# Mutating an antibody Fv against a Bacillales adhesin

The target was an adhesin from Bacillales: MQITGQAKQQLEELFKQNHASGVRVAFAGMGCCSPKIGLSLDEPEEDDVIDVVNGIRVAIENRVVPQTVQVTLDYQTTPTESGFVLRGSSSCC

The starting Fv, numbered sequentially along each chain, was: VH: QVQLVQSGAEVKKPGASVKVSCKAFGYTFTVYFMHWVRQAPGQGLEWVGWIKPYDGDTNYAQKFQGRVTMTRDTSISTAYMELSRLRSDDTAVYYCARGSLFGLRFDIWGQGTMVTVSS VL: DIQMTQSPSSVSASVGDRVTIACRASESIEKYLNWYQQRPGKAPQLLIYAADKLESGVPSRFSGSGSGTDFTLTINSLQPEDFATYYCQQSYSEEWTFGGGTKLEIK

Folding the sequences together gives this model.
Amino acid sequence: MQITGQAKQQLEELFKQNHASGVRVAFAGMGCCSPKIGLSLDEPEEDDVIDVVNGIRVAIENRVVPQTVQVTLDYQTTPTESGFVLRGSSSCC
Amino acid sequence: QVQLVQSGAEVKKPGASVKVSCKAFGYTFTVYFMHWVRQAPGQGLEWVGWIKPYDGDTNYAQKFQGRVTMTRDTSISTAYMELSRLRSDDTAVYYCARGSLFGLRFDIWGQGTMVTVSS
Amino acid sequence: DIQMTQSPSSVSASVGDRVTIACRASESIEKYLNWYQQRPGKAPQLLIYAADKLESGVPSRFSGSGSGTDFTLTINSLQPEDFATYYCQQSYSEEWTFGGGTKLEIK
């Protein structure tokens, strides 16, 4: 899993606002043949895989570790909207 | 301090539309899914759909496809649900509920908006 | 869609009782089941997520168990504030579906 510089900057601001110390990557429902992943500011769970990516602590729910391998967390800003984006997730459909 | 505040009760005639608002306070609106769930009087909970506030993407329950539209205004941290071609069985309390960052559980709920559809 | 069936639809109990509520999924949802409490005239409130994990601030008399298709919510020592309706909800696959509810009434 990768985290861009833009995403890092926005995450650090979120951590201040929410008194959080990292992100958790977790199961977000079944996609077409594979699990989807989601992000939260939740604390790590007992069985999570803990990693540090671009200076950000990342707790990955064990169930979704394979889905995170080629994923990049980015932050997208346009004149009308902005937000986090997950790029490069695998798909079987 | 984290809370969702919904617009007030509405009374509508069959065939009209209703638009319910849900304003978020105390957290970053764009990083959580917003769900809509309704409850007819004396009945259970029914999921209507979700919106991703950061890009406006939506997913609606099949029952509501073609009649529901979910939108948001990120500048005022507000989500909207519009239901068209109302019928009497759309009478319900409509809740907005925050999902975790990509929506596994509904941890914060609005107070509900009663929508009454009567002829 | 994954159908969620709750039983019983209602139960009468006294303060101090142990109450067990069942929820059954039409297909495996692994551990991705949530429980909500709805007191009369109030919005639902999350109690339990991931089948057995207590949401922050929820009293320890509430517990959840199960995996696959069969799940249970247990209240070990019923308090007056626990008279409410309880809903299960699967978080495994869209569309997110709820059980029909179990109304817990004072005896």

All structures and effects on binding described here were computed, with nothing measured in the lab.

## Trial 1: VH D55->N

VH D55->N lowered predicted affinity, so the starting design stayed as the template. In CDR-H2, D55 had only grazed target E81. Removing a negative charge beside a glutamate would ordinarily seem harmless, yet the mutant could not be placed reliably on the target. That faint contact did not explain the loss.

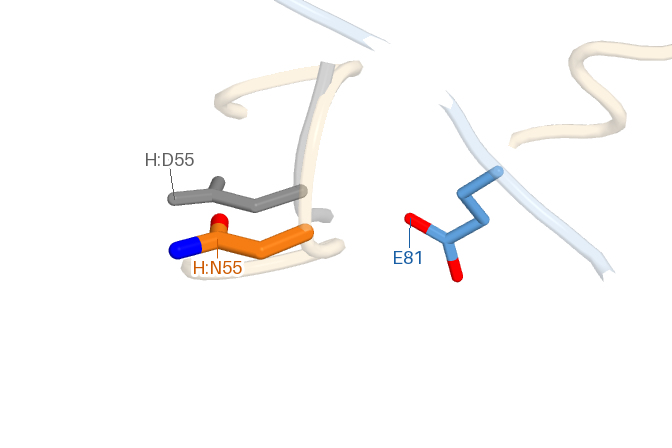
VH D55->N is shown near target E81, with the old side chain gray, the new one orange and the target blue. In every panel, a dashed line is a polar contact in that particular model; the description keeps to bonds found in a majority of the models.

## Trial 2: VH F102->L

With VH F102->L, the modelled interface deteriorated. This CDR-H3 phenylalanine had rested against target strand residues G38 and L39 while its backbone hydrogen-bonded to that of L39. The leucine version gave no dependable complex, which suggested that being hydrophobic was not enough to suit this position.

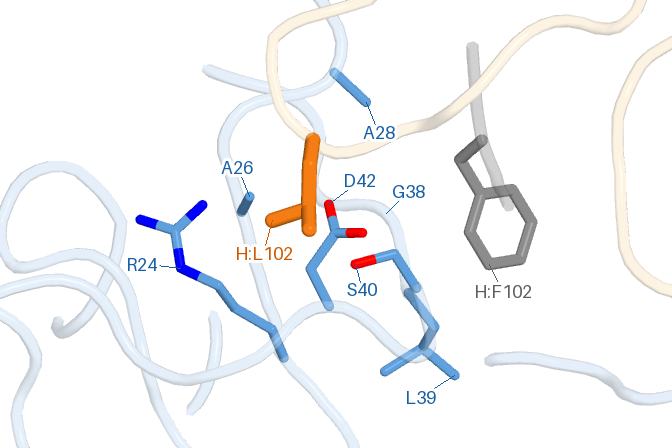
VH F102->L is overlaid on the template's pose near target G38, L39 and S40.

## Trial 3: VH L101->P + VH F102->L

The pair VH L101->P + VH F102->L was expected to hurt binding and was dropped. In the template, both residues made main-chain hydrogen bonds with target L39, and L101 also lay against target L39 and S40. The mutant's position was uncertain. Proline lacks an amide hydrogen and may have disturbed the backbone pairing, but F102->L had already hurt alone, so proline's share was unclear.

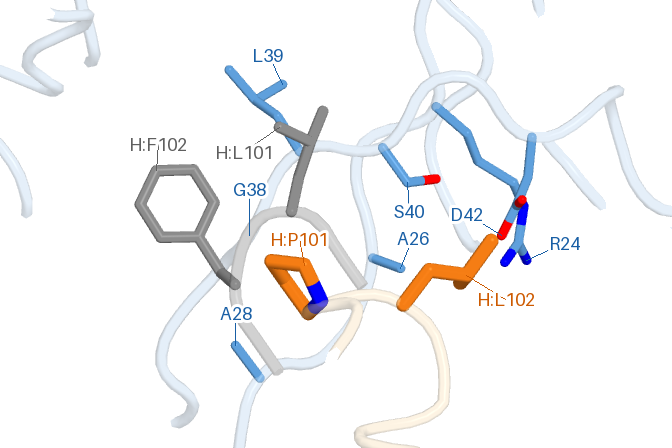
VH L101->P + VH F102->L is superimposed on the template's pose beside target G38, L39 and S40.

## Trial 4: VH R105->N

Predicted affinity was lower with VH R105->N, and the template kept its arginine. R105 had reached from CDR-H3 to form a salt bridge with target D42. Asparagine is shorter and neutral, so losing that charge pair was a likely cause, although the new model was too uncertain to confirm it.

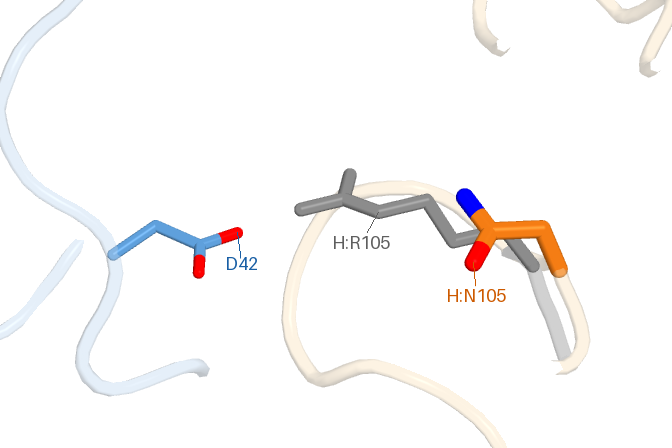
VH R105->N is drawn on the template's pose with target D42.

## Trial 5: VL Y32->R + VL S93->N

The modelled interface worsened under VL Y32->R + VL S93->N, and neither mutation was kept. Y32 in CDR-L1 had leaned on target F27 and R63 and hydrogen-bonded to target E61, whereas S93 in CDR-L3 had no consistent partner. No trustworthy arrangement emerged for the mutant. Trading an aromatic ring for a positive charge beside target R63 was a plausible problem, but the two mutations were not tested separately.

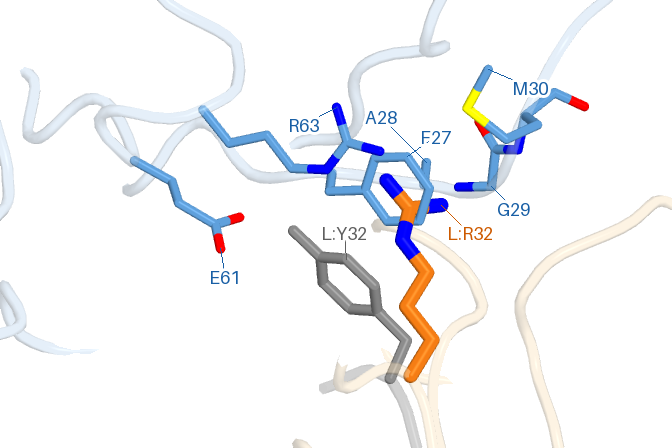
VL Y32->R is laid over the template's pose among target F27, E61 and R63.

## Trial 6: VH L101->P

On its own, VH L101->P reduced predicted affinity and was discarded. Leucine had supplied both packing against target L39 and S40 and a backbone hydrogen bond with L39. The proline variant had no well-defined binding mode. Proline was thus unfavorable even with VH F102 intact, perhaps because its ring constrained the loop where it met the target strand.

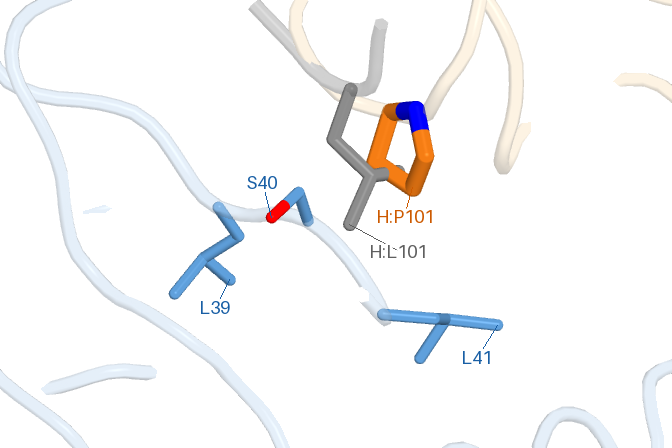
VH L101->P appears beside target L39, S40 and L41.

## Trial 7: VH F102->D

VH F102->D raised predicted affinity, and this variant became the template. Aspartate preserved the backbone hydrogen bond with target L39 and packed against target S40, where phenylalanine had covered G38 and L39. Elsewhere, target E61 lost its salt bridge to VL K31 and its hydrogen bond to VL Y32, and VL K53 stopped packing against target E45.

The new carboxylate also sat close to target D42, normally a repulsive arrangement. These contacts did not account for the gain, though the result showed that the backbone pairing could persist without an aromatic side chain.

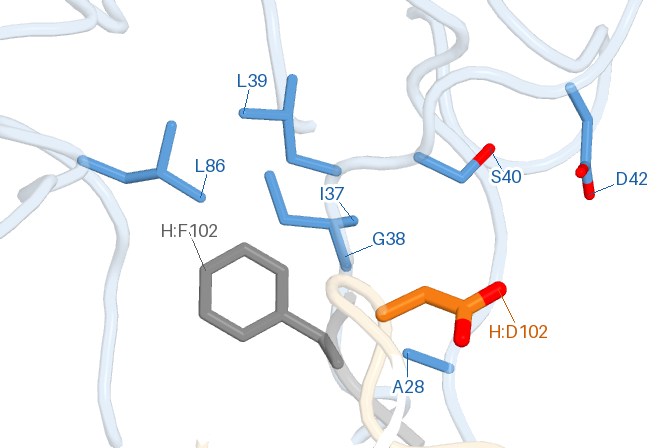
VH F102->D is shown with target G38, L39, S40 and D42.

## Trial 8: VH L101->P

Repeated on the new template, VH L101->P made predicted affinity much lower. Leucine, which was retained, lay across target L39, S40 and L41 in this background. With proline, the Fv again had no credible placement. Losses beside both F102 and D102 suggested that the trouble lay with proline itself, through lost packing, altered loop shape or both.

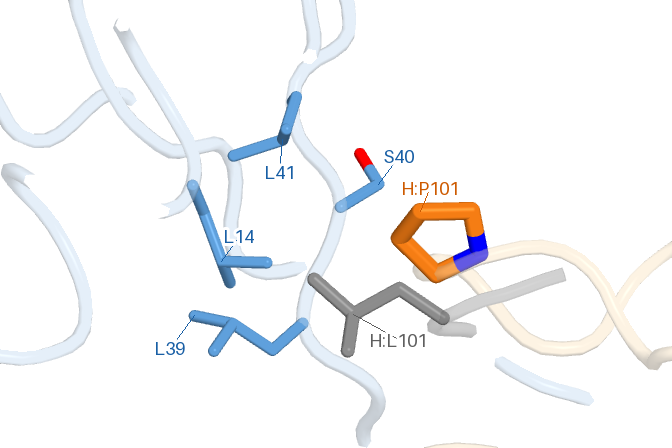
VH L101->P is mapped onto the template's pose near target L14, L39, S40 and L41.

## Trial 9: VH Y54->G

The modelled interface improved with VH Y54->G, which joined F102->D in the template. The CDR-H2 tyrosine had pressed against target S82 and G83. Glycine instead formed a main-chain hydrogen bond with the backbone of S82. Having no side chain and more conformational freedom, it probably let the loop approach this strand in a geometry that the bulky ring had prevented.

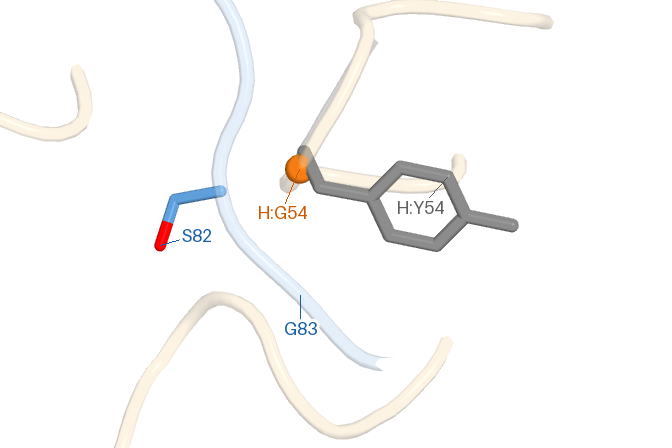
VH Y54->G is pictured next to target S82 and G83.

## Trial 10: VH D102->S

VH D102->S was expected to hurt binding badly, so aspartate stayed. D102 had paired with the backbone of target L39 and touched S40, despite the nearby negative charge of target D42. Serine removed that apparent repulsion, yet left no convincing complex. Small size and polarity alone seemed insufficient here, and the contacts did not reveal why aspartate was preferred.

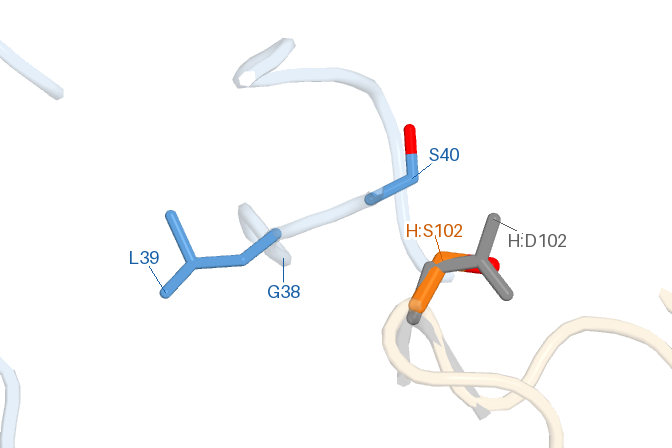
VH D102->S is displayed alongside target G38, L39 and S40.

## Trial 11: VL S93->G

Predicted affinity fell sharply with VL S93->G, leaving the template unchanged. Both serine and glycine merely brushed target M30, but the Fv shifted on the target. VL E94 gained contact with target C32, while VH T30 lost its hydrogen bond to target S82, and VH D55 and D102 lost their packing against target E81 and S40, respectively. A looser CDR-L3 may have favored an orientation that served VH poorly.

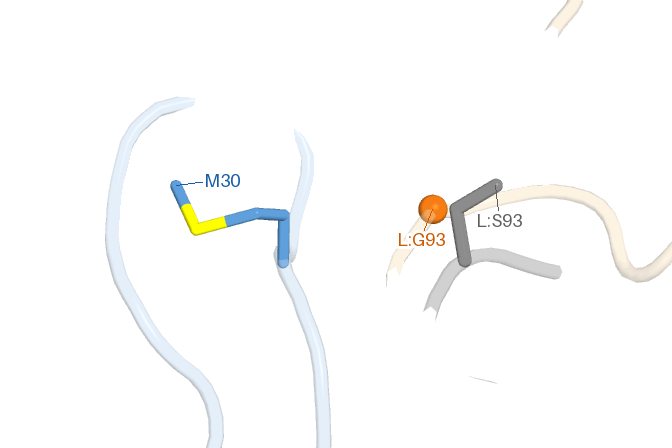
VL S93->G is seen near target M30.

## Trial 12: VH L101->E

After VH L101->E, the modelled interface deteriorated severely, and the mutation was rejected. Leucine had fitted against target L39, S40 and L41, whereas the glutamate variant could not be positioned with confidence. Burying a carboxylate near leucines costs hydration without offering a countercharge. Together with the proline results, this pointed to a need for nonpolar bulk on an unrestricted backbone.

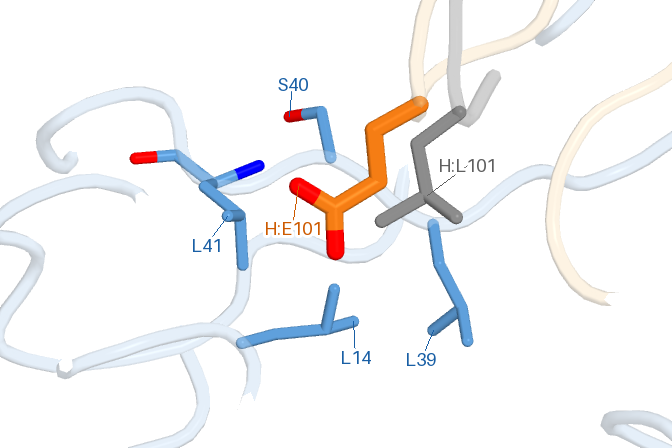
VH L101->E is overlaid on the template's pose with target L14, L39, S40 and L41.

## Trial 13: VL E30->D + VL E94->Q

Combining VL E30->D + VL E94->Q gave far lower predicted affinity, so both glutamates remained. The shorter D30 in CDR-L1 maintained the salt bridge with target R63. In CDR-L3, E94 had formed a salt bridge with target K36, and neutral Q94 found no lasting partner. That lost charge pair was the more visible explanation, although a cost from shortening VL E30 could not be excluded.

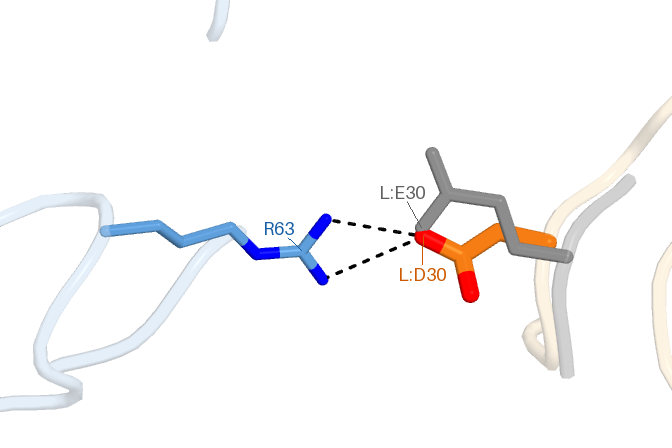
VL E30->D is shown with target R63.

## Trial 14: VL Y92->R

VL Y92->R was expected to hurt binding greatly and was not adopted. This CDR-L3 tyrosine had nestled against target F27 and M30, with a hydrogen bond between its backbone and that of M30. The arginine model was too uncertain to read contacts from. A flexible, charged side chain was presumably a poor substitute for a ring on that hydrophobic patch.

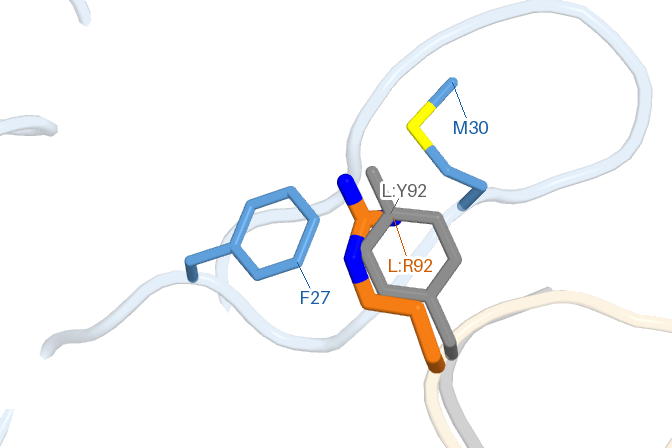
VL Y92->R is drawn beside target F27 and M30.

## Trial 15: VH T30->N + VH D55->N

Predicted affinity was higher with VH T30->N + VH D55->N, and both entered the template. In CDR-H1, N30 kept threonine's hydrogen bond to target S82 and added packing against it. N55 lay against target E81 as D55 had, but without a negative charge.

A snugger fit and reduced repulsion could each have contributed. However, D55->N alone had hurt in the starting design, and T30->N was never tried alone, so the gain could be assigned only to the pair in this background.

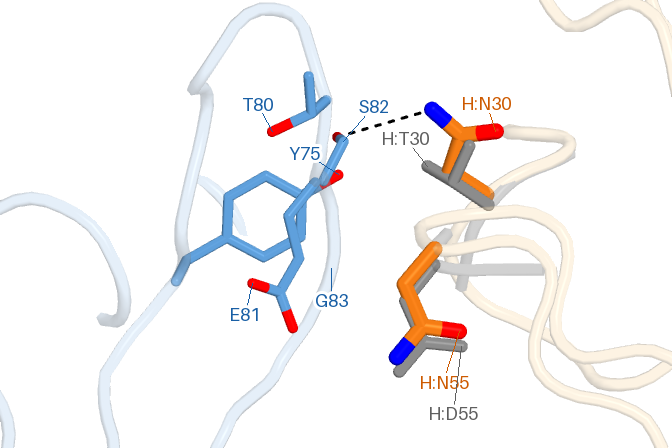
VH T30->N + VH D55->N is pictured near target T80, E81, S82 and G83.

## Trial 16: VH L104->S

The modelled interface deteriorated with VH L104->S, so leucine was kept. L104 in CDR-H3 had sat against target A28, while serine made no persistent contact. VH L101 picked up contact with target L14, but VH N30 no longer packed against target S82. Serine was probably too short and polar to cover the alanine's methyl group.

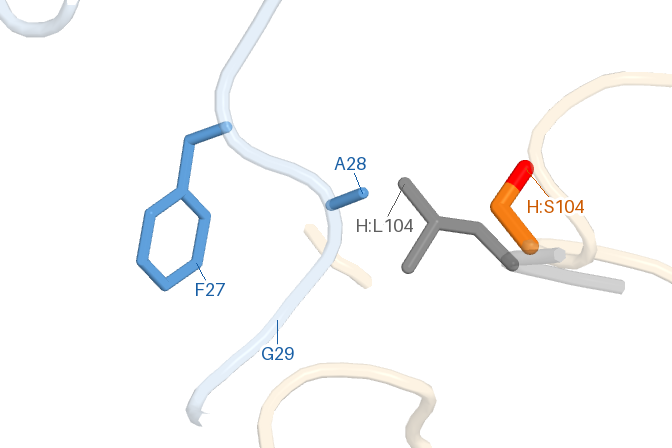
VH L104->S appears with target F27, A28 and G29.

## Trial 17: VH Y32->L + VH L104->V

For VH Y32->L + VH L104->V, predicted affinity was much lower, and the template stood. VH Y32 in CDR-H1 had contacted target helix residue L14, which the replacement leucine did not steadily reach. Valine at VH 104 still met target A28. Meanwhile, VL Y32 gained a hydrogen bond to the backbone of target F27, and VH N30 lost its packing against target S82. The missing aromatic contact may have mattered most, but neither mutation was isolated.

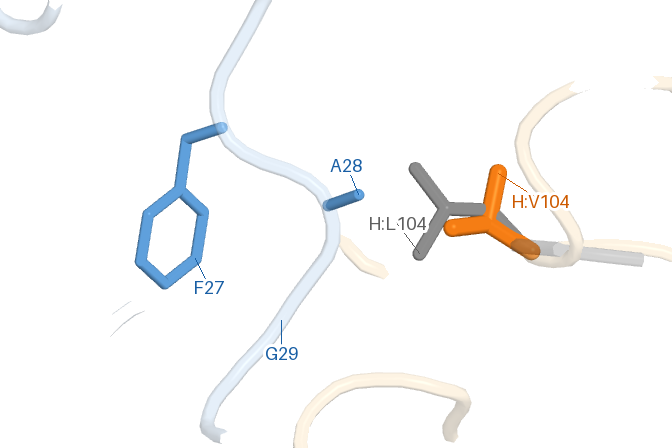
VH L104->V is displayed next to target F27, A28 and G29.

## The resulting design: VH T30->N + Y54->G + D55->N + F102->D

The best design was the template from trial 15. Its predicted affinity was far higher than that of the starting Fv, although its interface was modelled with only moderate confidence.

Its sequence was: VH: QVQLVQSGAEVKKPGASVKVSCKAFGYTFNVYFMHWVRQAPGQGLEWVGWIKPGNGDTNYAQKFQGRVTMTRDTSISTAYMELSRLRSDDTAVYYCARGSLDGLRFDIWGQGTMVTVSS VL: DIQMTQSPSSVSASVGDRVTIACRASESIEKYLNWYQQRPGKAPQLLIYAADKLESGVPSRFSGSGSGTDFTLTINSLQPEDFATYYCQQSYSEEWTFGGGTKLEIK

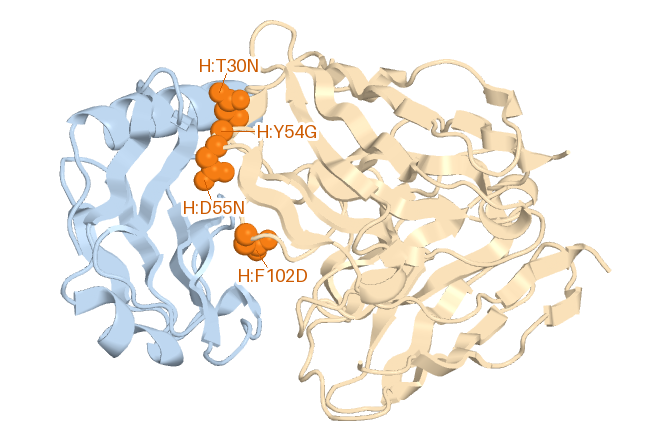
The whole complex is shown with the target pale blue, the Fv pale orange and the side chains changed by VH T30->N + Y54->G + D55->N + F102->D as orange spheres.

## What this target wanted from a binder

The predictions favored backbone pairing supported by nonpolar packing. The main chains of VH D102, VH G54 and VL Y92 bonded to those of target L39, S82 and M30, respectively. Aspartate was the best residue tried at VH 102, glycine beat tyrosine at VH 54, and asparagines at VH 30 and 55 together suited target S82 and E81.

Leucine was preferred at VH 101, against target L39 to L41, and at VH 104, against target A28. Aromatic rings appeared to suit VL 32 and VL 92 around target F27, as well as VH 32, which joined VH V31 against target L14. Complementary charges linked VH R105 to target D42, and VL E30, K53 and E94 to target R63, E45 and K36, respectively.

The models disfavored proline or glutamate at VH 101, leucine or serine at VH 102, serine at VH 104 and glycine at VL 93. Variants that replaced VL Y32 or Y92 with arginine, or neutralized VH R105 or VL E94, also had lower predicted affinity, although the VL Y32 and E94 mutations were tested only alongside others.